Nanobody mutations against a Streptomyces phosphopantetheinyl transferase

A tryptophan on a helix was the most distinctive residue of this site on the 4'-phosphopantetheinyl transferase from Streptomyces. Around it lay other hydrophobic side chains, charged residues and glycine-containing loops.

Target sequence: MKSAAAANEFITCRAAVRRILSEFLQVPTGSITIGRNPCPKCHSRQHGPPAIHRPATDRWISISHTTGLGLLAVSPFPVGVDVEAVRQVRTDELADTTTTPAERHALLAQPPGTARSTAFLRCWTRKEAVLKATGVGIGSDLNQLETRFWAPGPAHITTNATGTPTTWRVDTLPLPHPWIAALALPHHTPHAVTLQHH

Starting nanobody (VHH): QVQLQESGGGLVQAGGSLRLSCAGSGRTSSLSEMAWFRQAPGKEREFVSSINFILLTIVYRDSVKGRFTIARDNAANAVYLQMNSLKPEDTAVYYCAARERAFDFAYWGQGTQVTVSS

Structure prediction before any mutation:
Amino acid sequence: MKSAAAANEFITCRAAVRRILSEFLQVPTGSITIGRNPCPKCHSRQHGPPAIHRPATDRWISISHTTGLGLLAVSPFPVGVDVEAVRQVRTDELADTTTTPAERHALLAQPPGTARSTAFLRCWTRKEAVLKATGVGIGSDLNQLETRFWAPGPAHITTNATGTPTTWRVDTLPLPHPWIAALALPHHTPHAVTLQHH
Amino acid sequence: QVQLQESGGGLVQAGGSLRLSCAGSGRTSSLSEMAWFRQAPGKEREFVSSINFILLTIVYRDSVKGRFTIARDNAANAVYLQMNSLKPEDTAVYYCAARERAFDFAYWGQGTQVTVSS
């Protein structure tokens, strides 16, 4: 059986995104315009988070893709999603710039090789999901975002990228090997999440 | 703010090779990832390959894995796509794209045509 991954490459993801949004918003696919909102920090329209421009909607989206899989999150709240395919990552070269001291300790508790690379990607996807949810891509130090990737359940991460502290709930999504993904939402949002394959 | 320009496209026979280049200018130091996408006539734009400047990792679309190689030249502020064993199915306009951390790809080149004949 072919995995959802093969059907969710970026172009497939864009076609599926338009079809999914058409069904979700109950409008024809041709009436949907996806663009970018202004960056919350610098106000540039050239690099802000993705958004549905038409039709008018109160929905937020986040898009991520990796080898063999694309993800679309649709939410009534600011949202971030990130996905990676498990692969060898040079964790010892990246840890100082990408992990907190607690994360580095938990990472080194894993055997070298695939287990450590997988742990690192759990950490990485949680950080990226939170940063996507903030809508600000520049200036955040990854080694200052504590994801608690080693603990079961969600983590709560407070960011101050826009000048106002905001707390996000981030959790790892239950995807089959080889994918690792995380979803971030404001910490007070309902816990209802639906995964659909396309 | 960031401008991307592709080059290296052209006509090649099946089984041949091409090397695409993407030169970035402007505030390129803020970029976290660059990628190649392609669009064939009548089809949606599709992901081909990417290189992440922070994770130092590379991703390929399954159908090009083993045939295409993406690489970065930091000195030239450029990303390359070496395309080997080309097939007619690879015919498309190829686009270079770039993103900053936590944003989707927002900077795009104009595209370069690649045509693979039988």

All structures and changes in binding described here were computed, and none was checked by experiment. Numbering is sequential along each chain, without antibody conventions.

At the start, the nanobody's CDR2 loop rested against that tryptophan, the target's Trp124, while CDR3 reached the target's Glu128 and the loops around His47 and Val136. Each trial mutated the best nanobody so far, called the parent, and was compared with it.

Trial 1. Checked in silico, p.Leu55His + p.Tyr107Phe looked like a downgrade. Leu55 in CDR2 had lain against the target's Phe120 and Trp124, while Tyr107 in CDR3 only grazed the target's Gln46 and His47. The variant could not be placed reliably. A polar histidine may have suited the aromatic patch poorly, though the two mutations were not separated here.

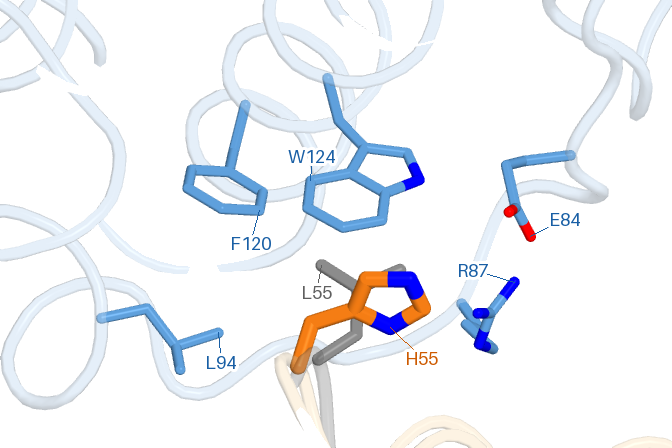
The p.Leu55His variant overlaid on the parent's pose near the target's Phe120 and Trp124, with the old side chain gray, the new one orange and target residues blue. Dashes in these pictures mark polar contacts in a single prediction; only those that persist from model to model count as bonds in the text.

Trial 2. The p.Arg101Tyr + p.Phe103Met + p.Ala106Tyr variant was predicted to be a worse binder than the parent. In CDR3, Arg101 had formed a salt bridge with the target's Glu128, Phe103 had covered the target's His47 and Val136 loops, and Ala106 had touched His47. No dependable pose emerged. Tyrosine could not replace arginine's charge, which was one plausible cost.

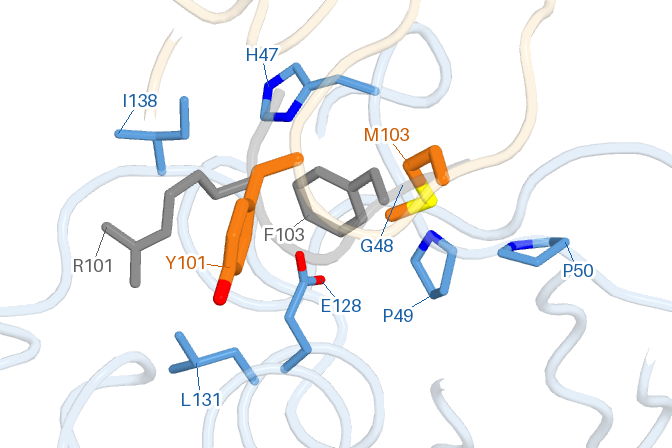
Mutations p.Arg101Tyr + p.Phe103Met beside the target's His47, Pro49, Glu128 and Leu131.

Trial 3. Our calculations indicated that p.Thr57Ser + p.Phe103Gly strongly favored complex formation, and this variant became the parent. Ser57 in CDR2 kept the hydrogen bond to the target's Arg87 but lost threonine's packing. Gly103 gave up the ring's broad contacts and merely brushed the target's Lys132. The nanobody shifted, bringing its Phe47, Val59 and Asp104 against the target's Thr67, Arg87 and Ile63, respectively. Removing the ring may have let it settle better, although neither mutation was tried alone.

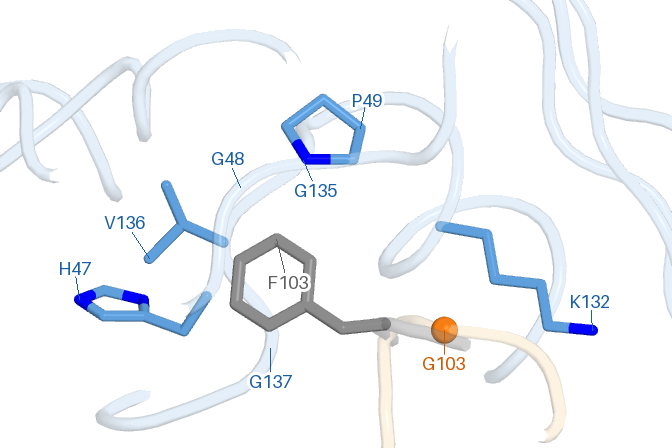
Mutation p.Phe103Gly among the target's His47, Pro49, Lys132 and Val136.

Trial 4. On computational inspection, p.Glu100Gln + p.Arg101Asn + p.Ala102Asn looked like a major downgrade. These CDR3 positions had met the target's His47, Glu128 and Val136, respectively, and the variant had no trustworthy pose. Short, neutral asparagine probably could neither pair with Glu128 nor match Arg101's packing against the target's Leu131 and Leu142, but the other mutations may also have mattered.

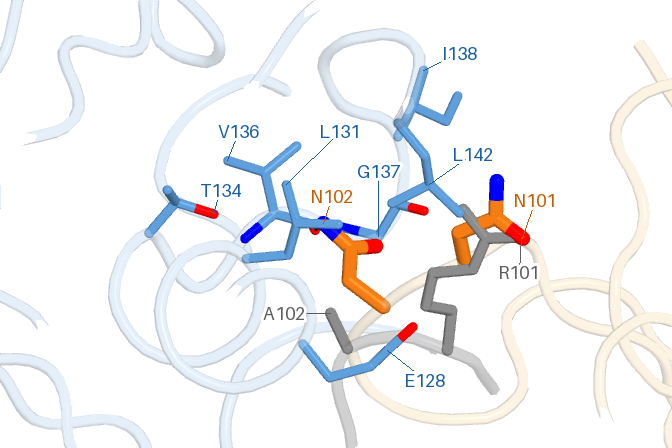
Mutations p.Arg101Asn + p.Ala102Asn near the target's Glu128, Leu131, Val136 and Leu142.

Trial 5. The p.Ile54Val + p.Asp104Thr variant was a much worse binder than the parent in the prediction. Ile54 in CDR2 had leaned on the target's Trp124, and Asp104 in CDR3 had touched the target's Ile63 and hydrogen-bonded to His65. The new pose was uncertain. Either valine's shorter reach or the loss of aspartate's carboxylate could have been responsible.

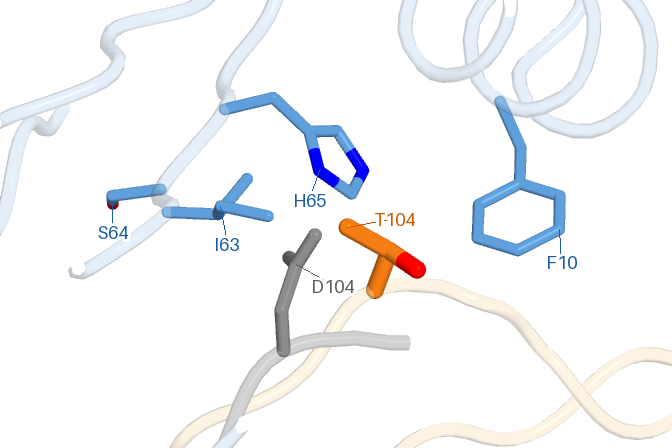
Mutation p.Asp104Thr beside the target's Ile63, Ser64 and His65.

Trial 6. Calculations indicated that p.Leu56Arg favored complex formation, so it was carried forward. This CDR2 position traded hydrophobic contact with the target's Leu94 for a salt bridge with the neighboring Glu93. Elsewhere, the nanobody's Phe37 met the target's His65, while its Trp108 and the backbone of Phe105 reached the target's Arg14. As a lone mutation, arginine earned the credit, probably by bringing a long, positive side chain to an acidic partner.

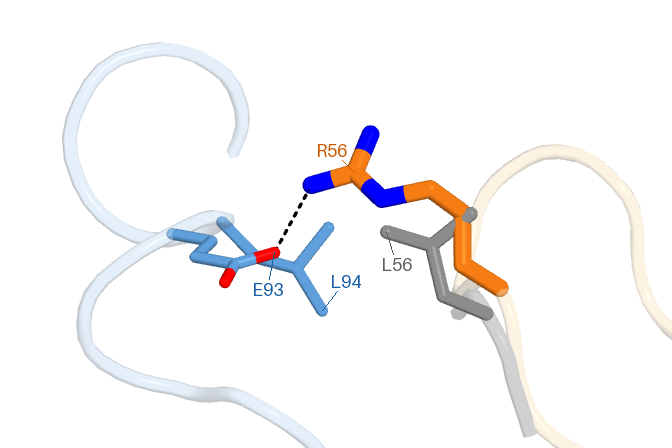
Mutation p.Leu56Arg next to the target's Glu93 and Leu94.

Trial 7. Modelled by itself, p.Leu55His looked like a severe downgrade. Leucine had been seated against the target's Phe120 and Trp124, whereas histidine yielded no credible pose. This isolated one mutation from trial 1 and suggested that the patch tolerated a polar ring poorly.

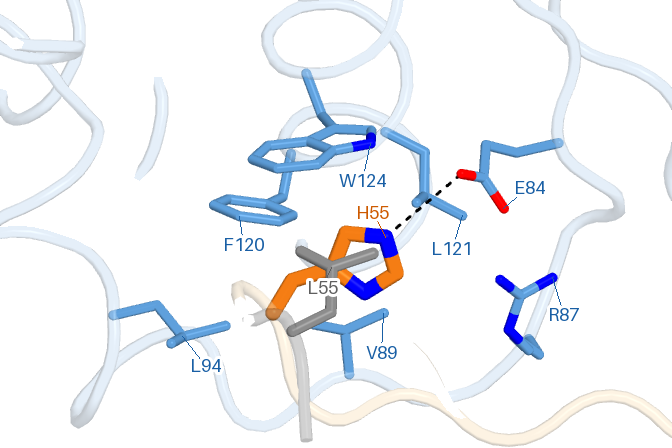
Mutation p.Leu55His near the target's Leu94, Phe120, Leu121 and Trp124.

Trial 8. The p.Arg27Ser + p.Ser57Thr + p.Ile58Gln variant was predicted to bind better than the parent and took its place. The restored Thr57 kept the hydrogen bond to the target's Arg87 and added packing against Arg87 and Val89. Position 27 in CDR1 lost a faint contact with the target's Gln46, and position 58 in CDR2 still only skimmed Arg87. The contacts gained with the target's His65 and Arg14 in trial 6 disappeared. Threonine's methyl group offered the clearest explanation, though its effect was not isolated.

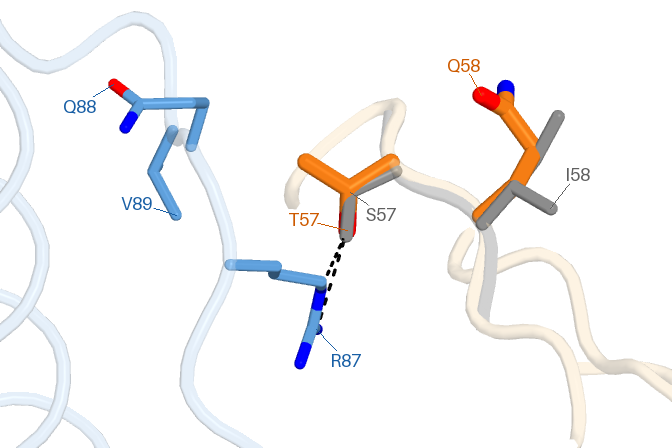
Mutations p.Ser57Thr + p.Ile58Gln alongside the target's Arg87, Gln88 and Val89.

Trial 9. Our calculations indicated that p.Leu55Trp + p.Arg56Asp + p.Asp104Gln strongly disfavored complex formation. The parent had used these positions to engage the target's Phe120 and Trp124, Glu93, and Ile63 and His65, respectively. No convincing pose remained. Tryptophan may have been too bulky, aspartate might have repelled Glu93, and glutamine altered both length and charge at position 104.

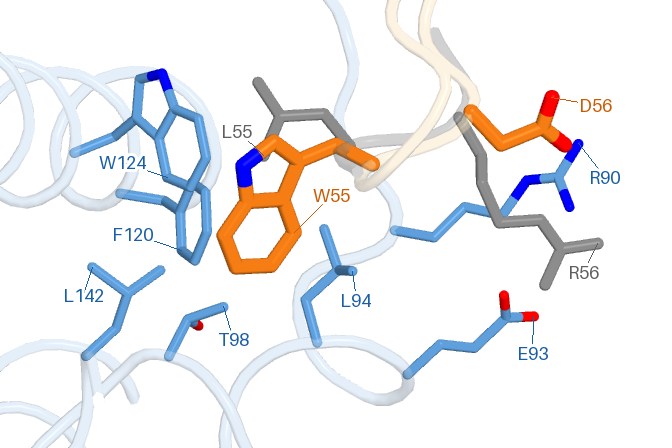
The p.Leu55Trp + p.Arg56Asp positions overlaid on the parent's pose, near the target's Arg90, Glu93, Phe120 and Trp124.

Trial 10. In silico, p.Asn52Arg + p.Ala102Gln + p.Tyr107His looked like a large step down. Position 52 in CDR2, previously just touching the target's Trp124, gained a salt bridge with the target's Glu84 but approached the positive Arg87. Position 102 left the target's Gly135 and Val136 for Pro49 and Lys132, and His107 lost tyrosine's hydrogen bond to the target's Gln46 backbone. The pose shifted, pulling the framework's Phe47 off the target's Thr66 and Thr67. The new salt bridge apparently could not offset these changes.

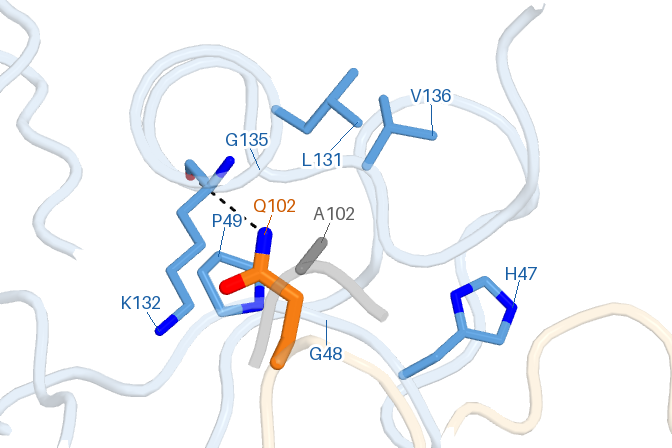
Mutation p.Ala102Gln among the target's Pro49, Lys132, Gly135 and Val136.

Trial 11. The p.Arg56Gln + p.Ala106Gln variant was computed to be a far worse binder than the parent. Gln56 hydrogen-bonded to the target's Arg90, removing a like-charge pairing but also the Glu93 salt bridge. Gln106 pressed against the target's Arg36, which alanine had hardly reached. As the nanobody moved, its Glu100 and Arg101 lost packing against the target's His47 and Glu128. The result fitted a preference for positive charge at position 56, without proving it.

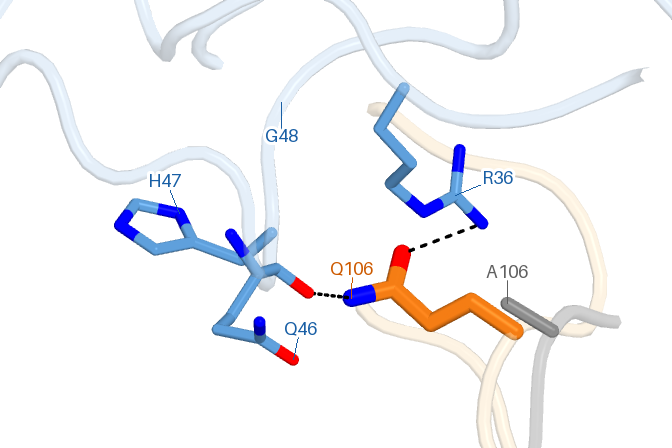
Mutation p.Ala106Gln near the target's Arg36, Gln46 and His47.

Trial 12. Calculations indicated that p.Asn52Leu heavily disfavored complex formation. Asparagine had only grazed the target's Trp124, and leucine only grazed the target's Glu84 and Arg87, so direct contacts explained little. The pose did shift: the nanobody's Phe47 moved from the target's Thr66 and Thr67 to His65, and its Val59 left Thr67. With arginine also accompanied by a shift, small, polar Asn52 may have helped position CDR2.

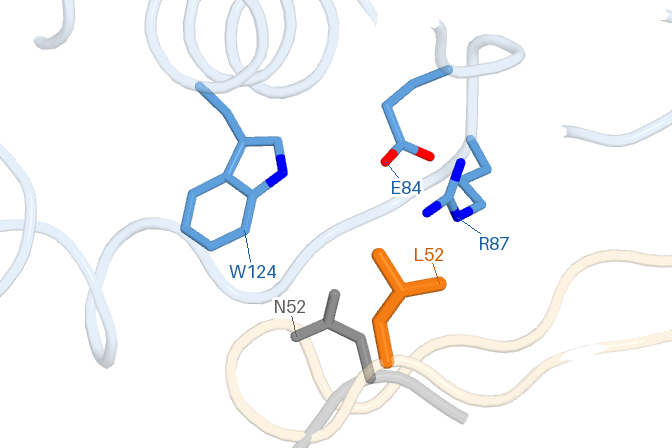
Mutation p.Asn52Leu near the target's Glu84, Arg87 and Trp124.

Trial 13. Checked computationally, p.Leu55Tyr + p.Arg99His + p.Glu100Arg looked like a steep downgrade. Besides Leu55's aromatic contacts, the parent had a salt bridge from Arg99 in CDR3 to the target's Glu128, with Glu100 resting on the target's His47. The variant's placement was unreliable. Mostly neutral histidine probably weakened the charge pairing, though the new ring at 55 or charge reversal at 100 could also have hurt.

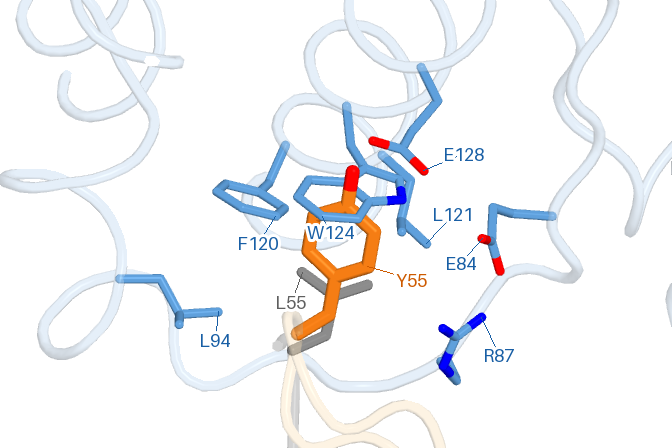
The p.Leu55Tyr position overlaid on the parent's pose, near the target's Phe120, Trp124 and Glu128.

Trial 14. The p.Phe105Ser variant was expected to bind far worse than the parent. Phe105 in CDR3 had lain against the target's His65, and serine gave no well-defined pose. This lone mutation suggested that the large ring mattered, whether by covering His65 or by supporting the shape of CDR3.

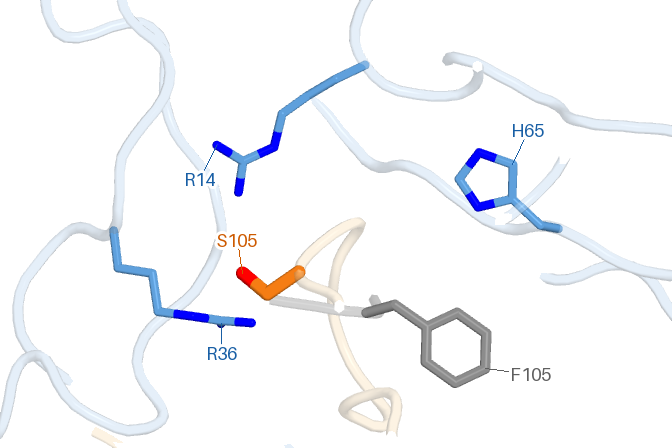
Mutation p.Phe105Ser near the target's Arg14, Arg36 and His65.

Trial 15. Our calculations indicated that p.Leu55Ala + p.Arg101Thr + p.Phe105Asn strongly disfavored complex formation. The original side chains had engaged the target's Phe120 and Trp124, Glu128 and its surroundings, and His65, respectively. Every replacement was smaller, and the complex could not be modelled with confidence. Lost packing and the lost Arg101 charge were both plausible causes.

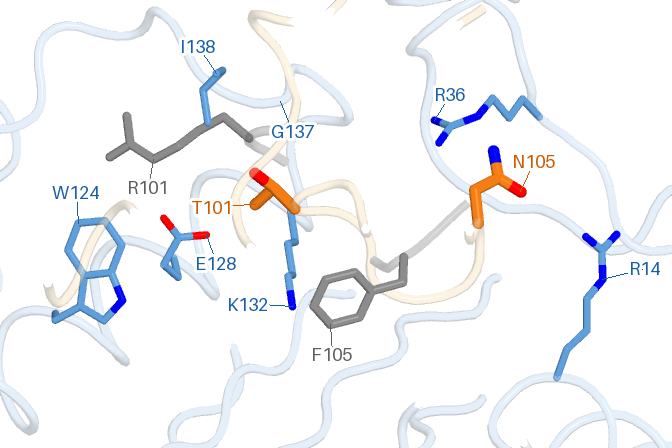
Mutations p.Arg101Thr + p.Phe105Asn with the target's Arg14, Arg36, Glu128 and Lys132.

Trial 16. In silico, p.Leu55Met looked like a wash, and the parent kept leucine. Methionine preserved the contacts with the target's Phe120 and Trp124 and also reached Leu94 and Leu121. Its flexible, nonpolar chain appeared to fit the patch, but touching more residues brought no predicted advantage.

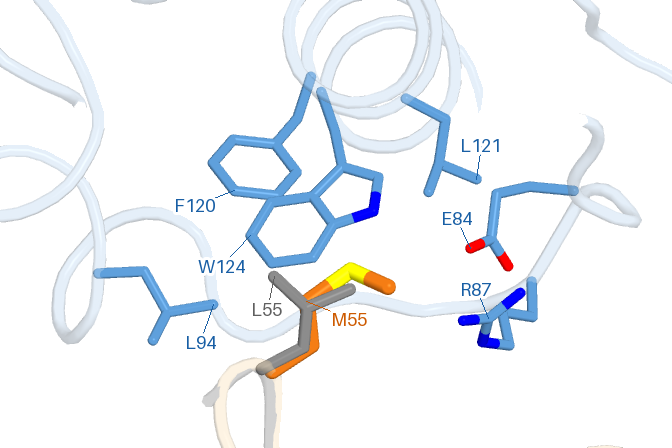
Mutation p.Leu55Met among the target's Leu94, Phe120, Leu121 and Trp124.

Trial 17. The p.Leu55Phe + p.Arg56Asp + p.Ala106Leu variant was a much poorer predicted binder than the parent, with no reliable pose. It replaced the leucine against the target's Phe120 and Trp124, reversed the charge facing Glu93, and enlarged a residue that had scarcely touched the target's Arg36. Because Asp56 might have sufficed to explain the loss, phenylalanine at 55 could not be judged separately.

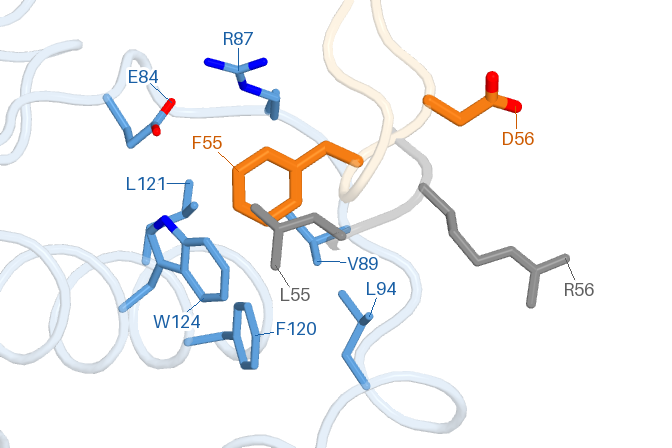
Mutations p.Leu55Phe + p.Arg56Asp near the target's Arg87, Leu94, Phe120 and Trp124.

Trial 18. Calculations indicated that p.Thr57Leu + p.Arg99His strongly disfavored complex formation. Leu57 still touched the target's Arg87 but lost the hydrogen bond and the Val89 contact. His99 made no lasting contact, giving up the salt bridge to the target's Glu128. The pose shifted, and the nanobody's Phe47 again left the target's Thr66 and Thr67. A new hydrogen bond from its Gln58 backbone to Arg87 apparently did not compensate.

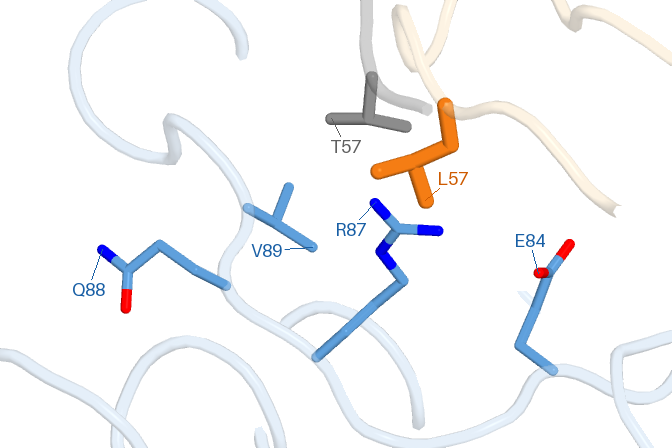
Mutation p.Thr57Leu beside the target's Arg87, Gln88 and Val89.

The best design overall came from trial 8. It differed from the start by p.Arg27Ser + p.Leu56Arg + p.Ile58Gln + p.Phe103Gly, with position 57 back at threonine. It was predicted to bind far better than the starting nanobody, through a confidently modelled interface.

Final nanobody: QVQLQESGGGLVQAGGSLRLSCAGSGSTSSLSEMAWFRQAPGKEREFVSSINFILRTQVYRDSVKGRFTIARDNAANAVYLQMNSLKPEDTAVYYCAARERAGDFAYWGQGTQVTVSS

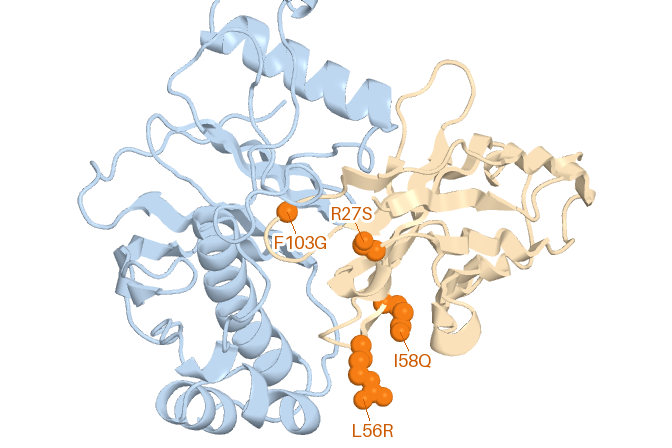
The whole final complex, with the target pale blue, the nanobody pale orange and side chains that differ from the start as orange spheres.

In CDR2, the predictions favored a medium-sized, nonpolar side chain at 55, leucine or methionine, against the target's Phe120 and Trp124, with Ile54 alongside. They also favored arginine at 56 facing the target's Glu93, and keeping asparagine at 52. Every improved design had threonine or serine at 57, hydrogen-bonded to the target's Arg87.

In CDR3, they favored phenylalanine at 105 against the target's His65. The best design also had Arg99 and Arg101 paired with the target's Glu128, Asp104 bonded to His65, and small residues at 102 and 103, although these positions were only ever changed in combination.

The clearest things to avoid were histidine at 55, leucine at 52 and serine at 105. Variants that removed the positive charge at 56, 99 or 101 also consistently fared worse in the predictions, as did those that drew the framework's Phe47 away from the target's Thr66 and Thr67.